The surface covered by the binder is a patch of strands and adjoining loops on a fimbrial biogenesis chaperone from Enterobacterales, of which the sequence shown may be a single domain. The binder is an antibody Fv. Every structure and outcome described here is a computational prediction, and none has been measured at the bench.

Target sequence: MFAPSLSDDLPVNHAKELSWSKNGNQIIVKNPSAFYINFMFIKVNGQSIVMKDKNFVAPFSSASYSLPAGGGGKVEWKIINDMGGQSDLYQSSL

Starting design: VH: EVQLAESGGGLVQPGGSLRLSCAASGFTFSDYAMHWVRQVTGNGLEWVSTIYPDGSTSYSDSVKGRFTVSRENAKNALFLQINGLRAGDTAVYYCARGQAEPIPIMALWGRGTLVTVSS VL: DIQMTQSPSSLSASLGDRVTITCRASQTILLFLNWYQQKPGKAPKLLIYGARLLEIGVPSRFSGSGSGTDFTLTISSLQPEDFATYYCQQFDDLTTYTFGQGTRLEIK

Predicted structure:
Amino acid sequence: MFAPSLSDDLPVNHAKELSWSKNGNQIIVKNPSAFYINFMFIKVNGQSIVMKDKNFVAPFSSASYSLPAGGGGKVEWKIINDMGGQSDLYQSSL
Amino acid sequence: EVQLAESGGGLVQPGGSLRLSCAASGFTFSDYAMHWVRQVTGNGLEWVSTIYPDGSTSYSDSVKGRFTVSRENAKNALFLQINGLRAGDTAVYYCARGQAEPIPIMALWGRGTLVTVSS
Amino acid sequence: DIQMTQSPSSLSASLGDRVTITCRASQTILLFLNWYQQKPGKAPKLLIYGARLLEIGVPSRFSGSGSGTDFTLTISSLQPEDFATYYCQQFDDLTTYTFGQGTRLEIK
Repeated sequence: MFAPSLSDDLPVNHAKELSWSKNGNQIIVKNPSAFYINFMFIKVNGQSIVMKDKNFVAPFSSASYSLPAGGGGKVEWKIINDMGGQSDLYQSSL
Repeated sequence: EVQLAESGGGLVQPGGSLRLSCAASGFTFSDYAMHWVRQVTGNGLEWVSTIYPDGSTSYSDSVKGRFTVSRENAKNALFLQINGLRAGDTAVYYCARGQAEPIPIMALWGRGTLVTVSS
Repeated sequence: DIQMTQSPSSLSASLGDRVTITCRASQTILLFLNWYQQKPGKAPKLLIYGARLLEIGVPSRFSGSGSGTDFTLTISSLQPEDFATYYCQQFDDLTTYTFGQGTRLEIK
């Protein structure tokens, strides 16, 4: 019988829980988890988002970014995991 | 020791004004969102106002235009100017602090100060 | 504003009972919900944050569950010191912080 991993509660385990929305010319991400989520990248319709100094979302917080030209639709993201590597690719609709 | 202490409550006539204060100690005040919450005796809690580390503010609809929240980070002090007071503003007013910057969860509360608006 | 509705408004229970209190949001708030305890004459005390996470120093008999619009606070074995009023509170908007109307718990 396999027991679940004791290390399953890590930031990477919550990356798919991010909630994305559009507000005018902004994309907004909400982080409902207790972990800082550090982004490797965010793309909207294949175009990378400029994050500058805001490449993270704090626990129970949100962040906003300017939408690229062409507007919203599909958002894709990867996060930096606890080992300094990248996560799986996640995606959502706006 | 981490503490919040409200003061400045009292008896005031309708249409009058008061300035409430909240003295903070034991933490880096400038890093936290600060909140005002009120409670009519025997009734529930009602959020009043929030001021964030960057100085931005938000207010409940019931107090917009009449109440002004401010902070003096050098003095570890939070303020609420309450104007145009009505009978419905009679309540105990609490100040509260977030759990950690930038998380605005109301984790630490003062003991409250009573505002009474008499007719 | 997001309206928060608690149920029941009051209840009586015996020592050792399992007690549940529910909270419903008028729209999804994901996990952006807190639970507070308030004893007569005292300031509210944070019990649960982020719907499910126990605040430091809160006894493990308290737990929170739910997401989206429906949330539950559970006390697994009621103790005499748990006599209080309980409030849920949303913070999903990050610009407003709406409380439920409260649930008064009496120990029978």

Heavy- and light-chain residues carry the prefixes H: and L: and are numbered sequentially along each chain; unprefixed residues belong to the target. In the starting design, F60 is contacted by H:I103, L:F32, L:Y49, L:L53 and L:F91. L:F32 also lies against K30, N31 and P32, while L:L30 meets K30, L:L31 meets P32 and H:P102 meets A58. L:D92 forms a salt bridge with K30. Each variant is built on and compared with the reference, the best design up to that point, which is initially the starting design.

For H:I103F + L:Y49F, the predicted verdict is an impaired binder. Both original residues, one in CDR-H3 and one in the framework, rest against F60, whereas the variant cannot be placed on the target with confidence. A ring in place of isoleucine may crowd F60, or the tyrosine hydroxyl may be missed; the pair does not distinguish these possibilities.

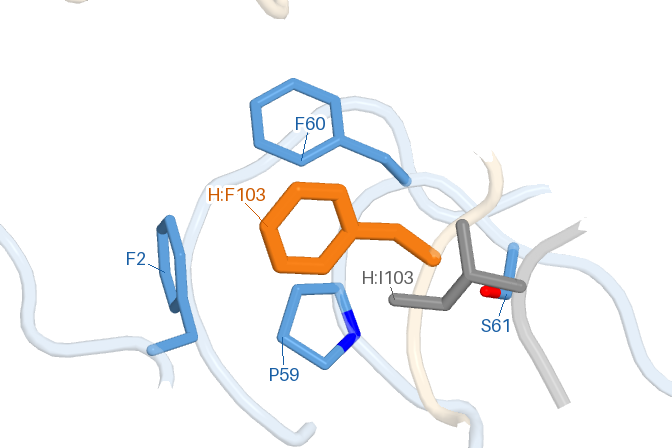
H:I103F is shown with F2, P59, F60 and S61, with the old side chain in gray, the new one in orange and target residues in blue. These views use one predicted model apiece and draw its polar contacts as dashes; some don't hold up in repeat predictions, and the text doesn't count them.

In a word, the prediction for L:F32W + L:Y49N is worse. L:F32, in CDR-L1, spans K30, N31, P32 and F60, and L:Y49 adds a second ring against F60. No reliable binding mode remains after the change. Tryptophan may be too bulky and asparagine too small and polar, although neither is tested alone.

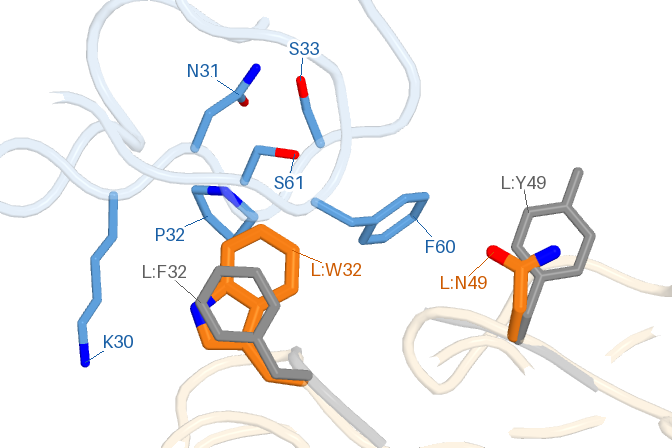
L:F32W + L:Y49N is laid onto the earlier pose beside K30, N31, P32 and F60.

When L:R52S is introduced into the reference, predicted binding declines. This CDR-L2 arginine has no steady contact with the target, yet the serine variant has no well-defined pose. The contacts do not explain the loss, and the starting design remains the reference.

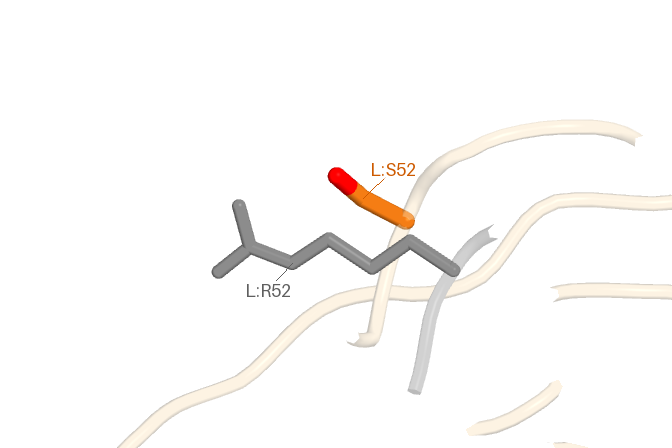
L:R52S is shown with no target residue close enough to be drawn.

The computed result for H:D54E + L:D93P is greatly improved binding. H:54, in CDR-H2, makes no steady contact with either side chain. In CDR-L3, however, an unengaged aspartate gives way to a proline lying against K30, S61 and S62. The neighbouring L:L94 gains I28, while L:L53 loses its packing against F60. Proline may stiffen the loop and offer the strands a compact nonpolar surface, but its share of the gain is not isolated. Both substitutions enter the reference.

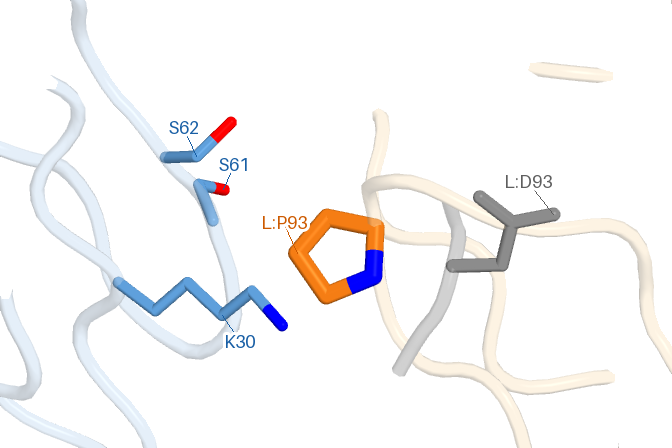
L:D93P is shown with K30, S61 and S62, with the old binder laid onto the new pose.

For L:F91E, the predicted verdict is a severely impaired binder. This CDR-L3 phenylalanine sits against F60, and with glutamate the complex is no longer modelled with confidence. The likely cause is the exchange of a hydrophobic partner for a carboxylate, which is costly to bury beside a nonpolar ring.

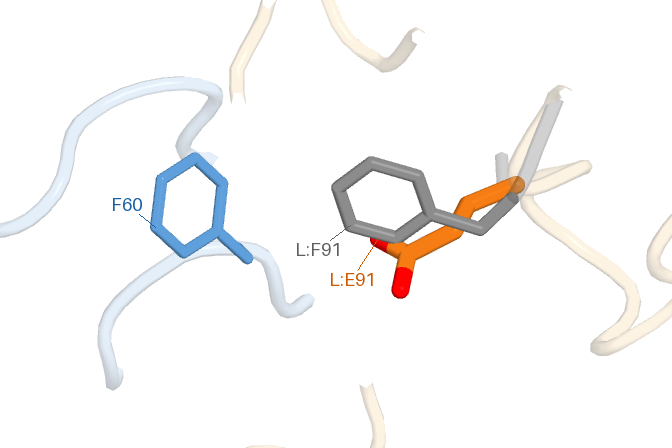
L:F91E is laid onto the earlier pose next to F60.

L:L53I + L:F91I is best summarized as worse in predicted binding. L:L53, in CDR-L2, only grazes P4, A34 and F60, and isoleucine is similarly marginal against S5, A34 and F60. L:I91 still contacts F60. An aliphatic group thus seems able to preserve that contact, perhaps less well than a ring, though the decline could come from either substitution.

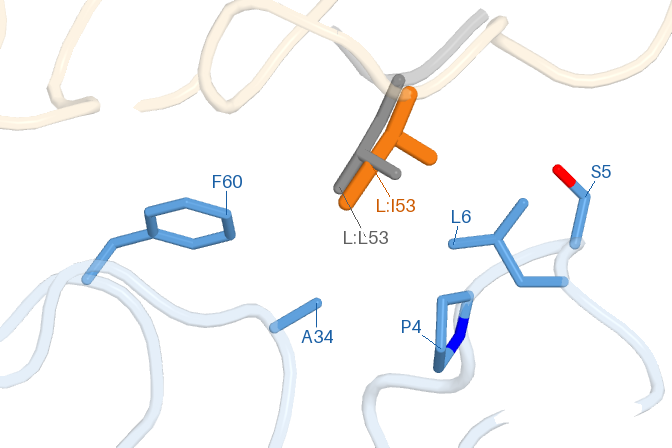
L:L53I is shown with P4, S5, L6, A34 and F60.

With L:L31I in the reference, predicted binding falls sharply. The CDR-L1 leucine leans on P32, but its isomer yields no dependable pose. Since hydrophobicity hardly changes, shape is the more plausible cause: isoleucine branches at the beta carbon and may disturb the loop that also carries L:F32.

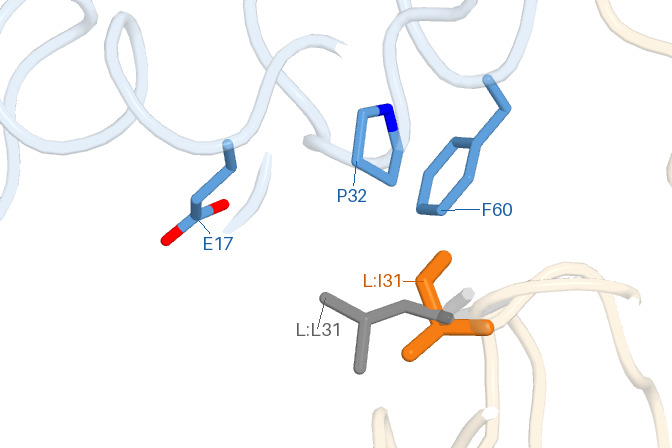
L:L31I is shown with E17, P32 and F60.

Modelling of L:G50F indicates strongly impaired binding. The CDR-L2 glycine just brushes F60, and the phenylalanine variant finds no convincing placement. Glycine probably leaves room for the target's ring, or permits a backbone conformation that a large residue resists.

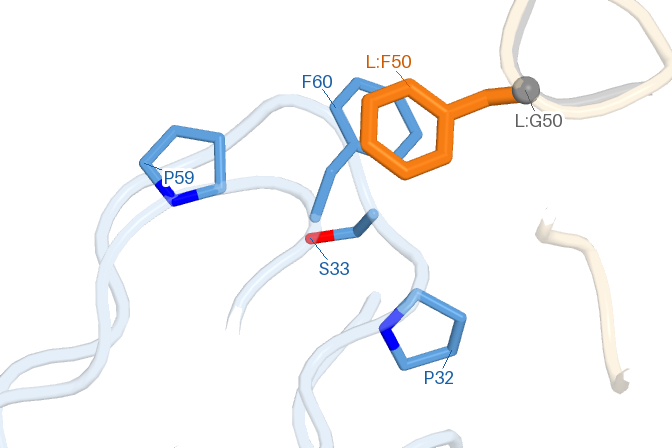
L:G50F is laid onto the earlier pose near P32, S33, P59 and F60.

For L:L31K, the predicted verdict is an improved binder. Packing of leucine against P32 gives way to light contact of lysine with E17 and P32, and L:R52 gains a salt bridge with D9. Lysine, like leucine and unlike isoleucine, is unbranched at the beta carbon, and its charge may suit this acidic edge of the site, although it forms no salt bridge with E17. The substitution is carried forward.

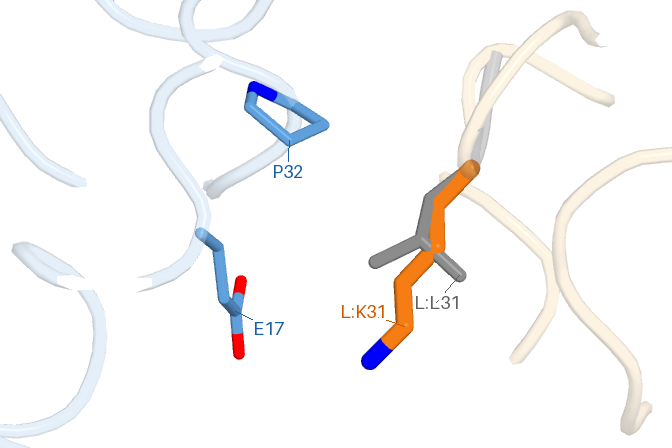
L:L31K is shown with E17 and P32.

The one-word prediction for L:L94F is worse. The CDR-L3 leucine contacts I28 and K30; phenylalanine keeps both and reaches S62, but the salt bridge between L:R52 and D9 disappears. The larger ring may shift the binder slightly, so that a wider contact need not mean a better fit.

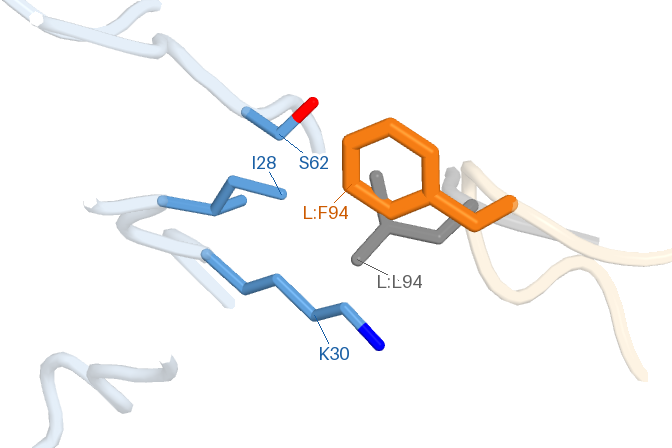
L:L94F is shown with I28, K30 and S62.

When H:D31N is introduced, predicted binding holds steady. Neither aspartate nor asparagine at this CDR-H1 position engages the target consistently, so the charge appears to matter little. The reference keeps the aspartate.

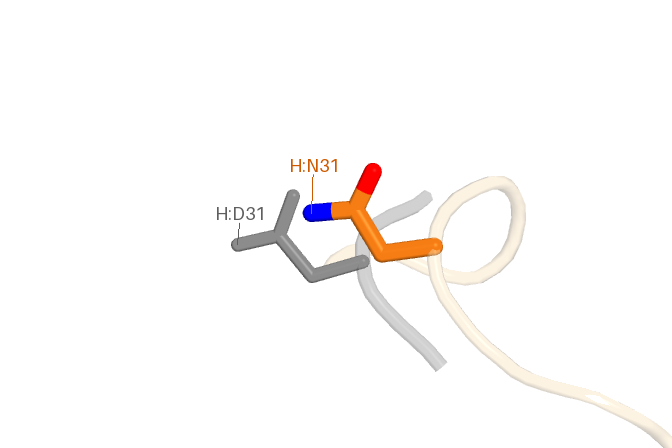
H:D31N is shown with no target residue near enough to be drawn.

The computed result for L:F91Y + L:P93T is severely impaired binding. The original residues contact F60 and the group of K30, S61 and S62, respectively, whereas the variant's pose is uncertain. Tyrosine may push a hydroxyl into a nonpolar space, and threonine lacks the backbone constraint of proline. Either could be responsible.

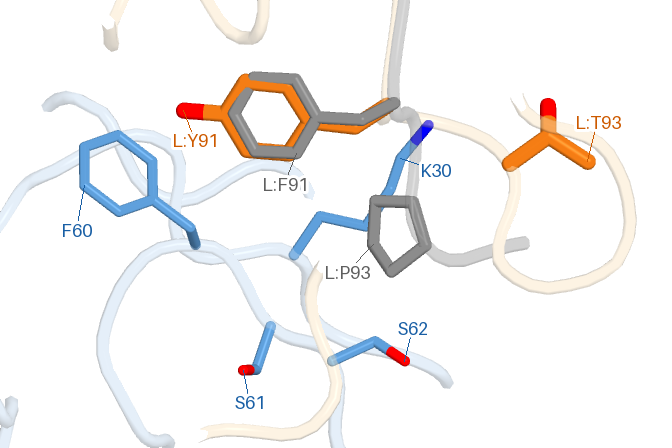
L:F91Y + L:P93T is laid onto the earlier pose beside K30, F60, S61 and S62.

For L:R52I, the predicted verdict is an equivalent binder. The salt bridge with D9 is lost, and isoleucine makes no steady contact in its place. That bridge therefore seems dispensable, and is unlikely by itself to account for the outcomes of L:L31K or L:L94F. The contacts do not show why isoleucine is tolerated here when serine was unfavourable in the starting design. The arginine is retained.

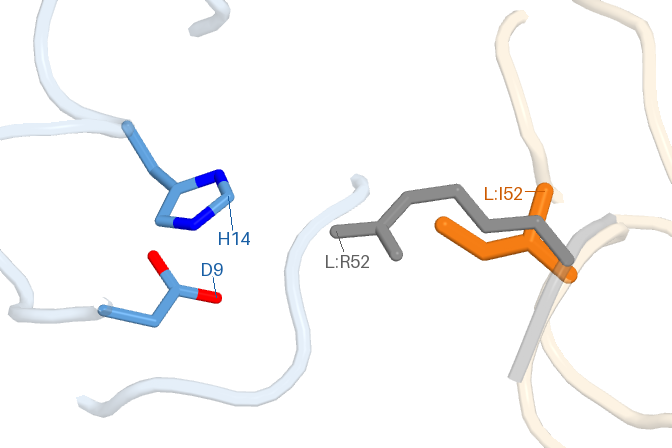
L:R52I is shown with D9 and H14 of the target.

Tested on the present reference, L:F91E is, in short, predicted to be far worse. Once again the contact with F60 gives way to an unresolved pose. The lysine acquired at L:31 evidently does not compensate for placing a charge where the ring was.

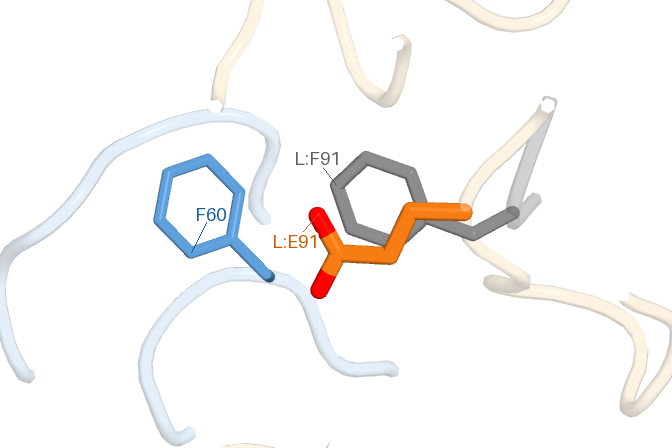
L:F91E is laid onto the preceding design's pose alongside F60.

When H:Y52S is introduced, predicted binding improves. Neither residue at this CDR-H2 position has a steady target contact, but in CDR-H3, H:E101 gains A58 while H:I103 loses P59. The effect appears indirect; removing a bulky ring may let CDR-H3 settle differently. This variant becomes the reference.

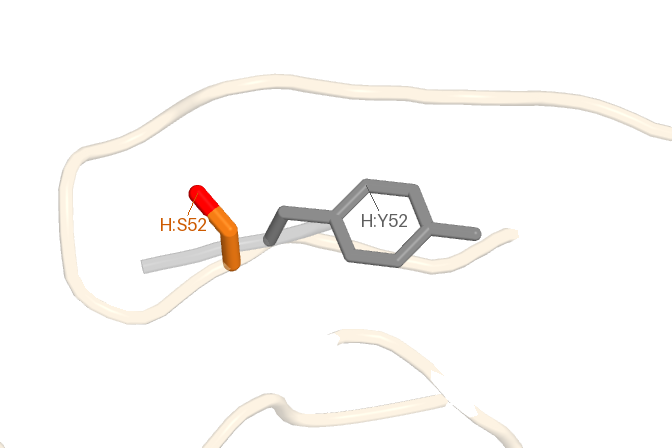
H:Y52S is shown with no target residue within drawing range.

The best design overall therefore carries H:Y52S + H:D54E + L:L31K + L:D93P. It is predicted to bind far better than the starting design, and its interface is modelled with confidence.

Final design: VH: EVQLAESGGGLVQPGGSLRLSCAASGFTFSDYAMHWVRQVTGNGLEWVSTISPEGSTSYSDSVKGRFTVSRENAKNALFLQINGLRAGDTAVYYCARGQAEPIPIMALWGRGTLVTVSS VL: DIQMTQSPSSLSASLGDRVTITCRASQTILKFLNWYQQKPGKAPKLLIYGARLLEIGVPSRFSGSGSGTDFTLTISSLQPEDFATYYCQQFDPLTTYTFGQGTRLEIK

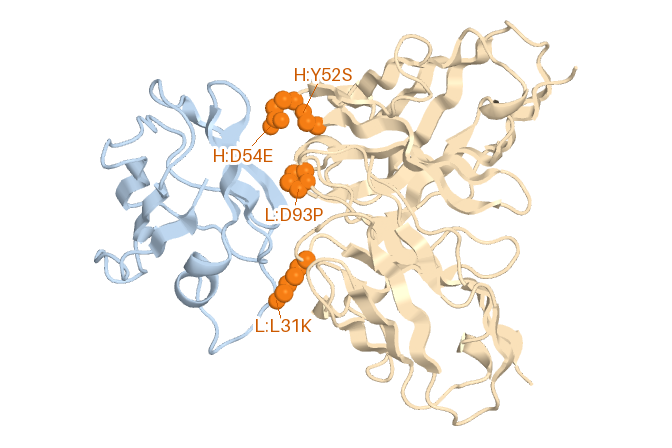
The final complex is shown with the target in pale blue, the binder in pale orange and the side chains that differ from the start as orange spheres.

The predictions favour a binder that surrounds F60 with hydrophobic and aromatic side chains, in the final design H:I103, H:I105, L:F32, L:Y49, L:L53 and L:F91. Phenylalanine is the preferred residue among those tried at L:91, and glycine at L:50 appears to leave necessary room. The second focus is K30, which pairs with the carboxylate of L:D92 and is flanked by L:L30, L:F32, L:P93 and L:L94. Here the favoured arrangement has proline against S61 and S62 and leucine against I28. At the margins, H:Y32 and H:Q99 meet M1 and H:E101 meets A58, though these positions are untested. Lysine is favoured at L:31 and serine over tyrosine at H:52, while a salt bridge to D9 appears optional.

The predictions argue against a negative charge at L:91, a large residue at L:50, beta-branched isoleucine at L:31 and a bulky ring at L:94. They also discourage replacing the other residues around F60, although that evidence comes only from paired substitutions.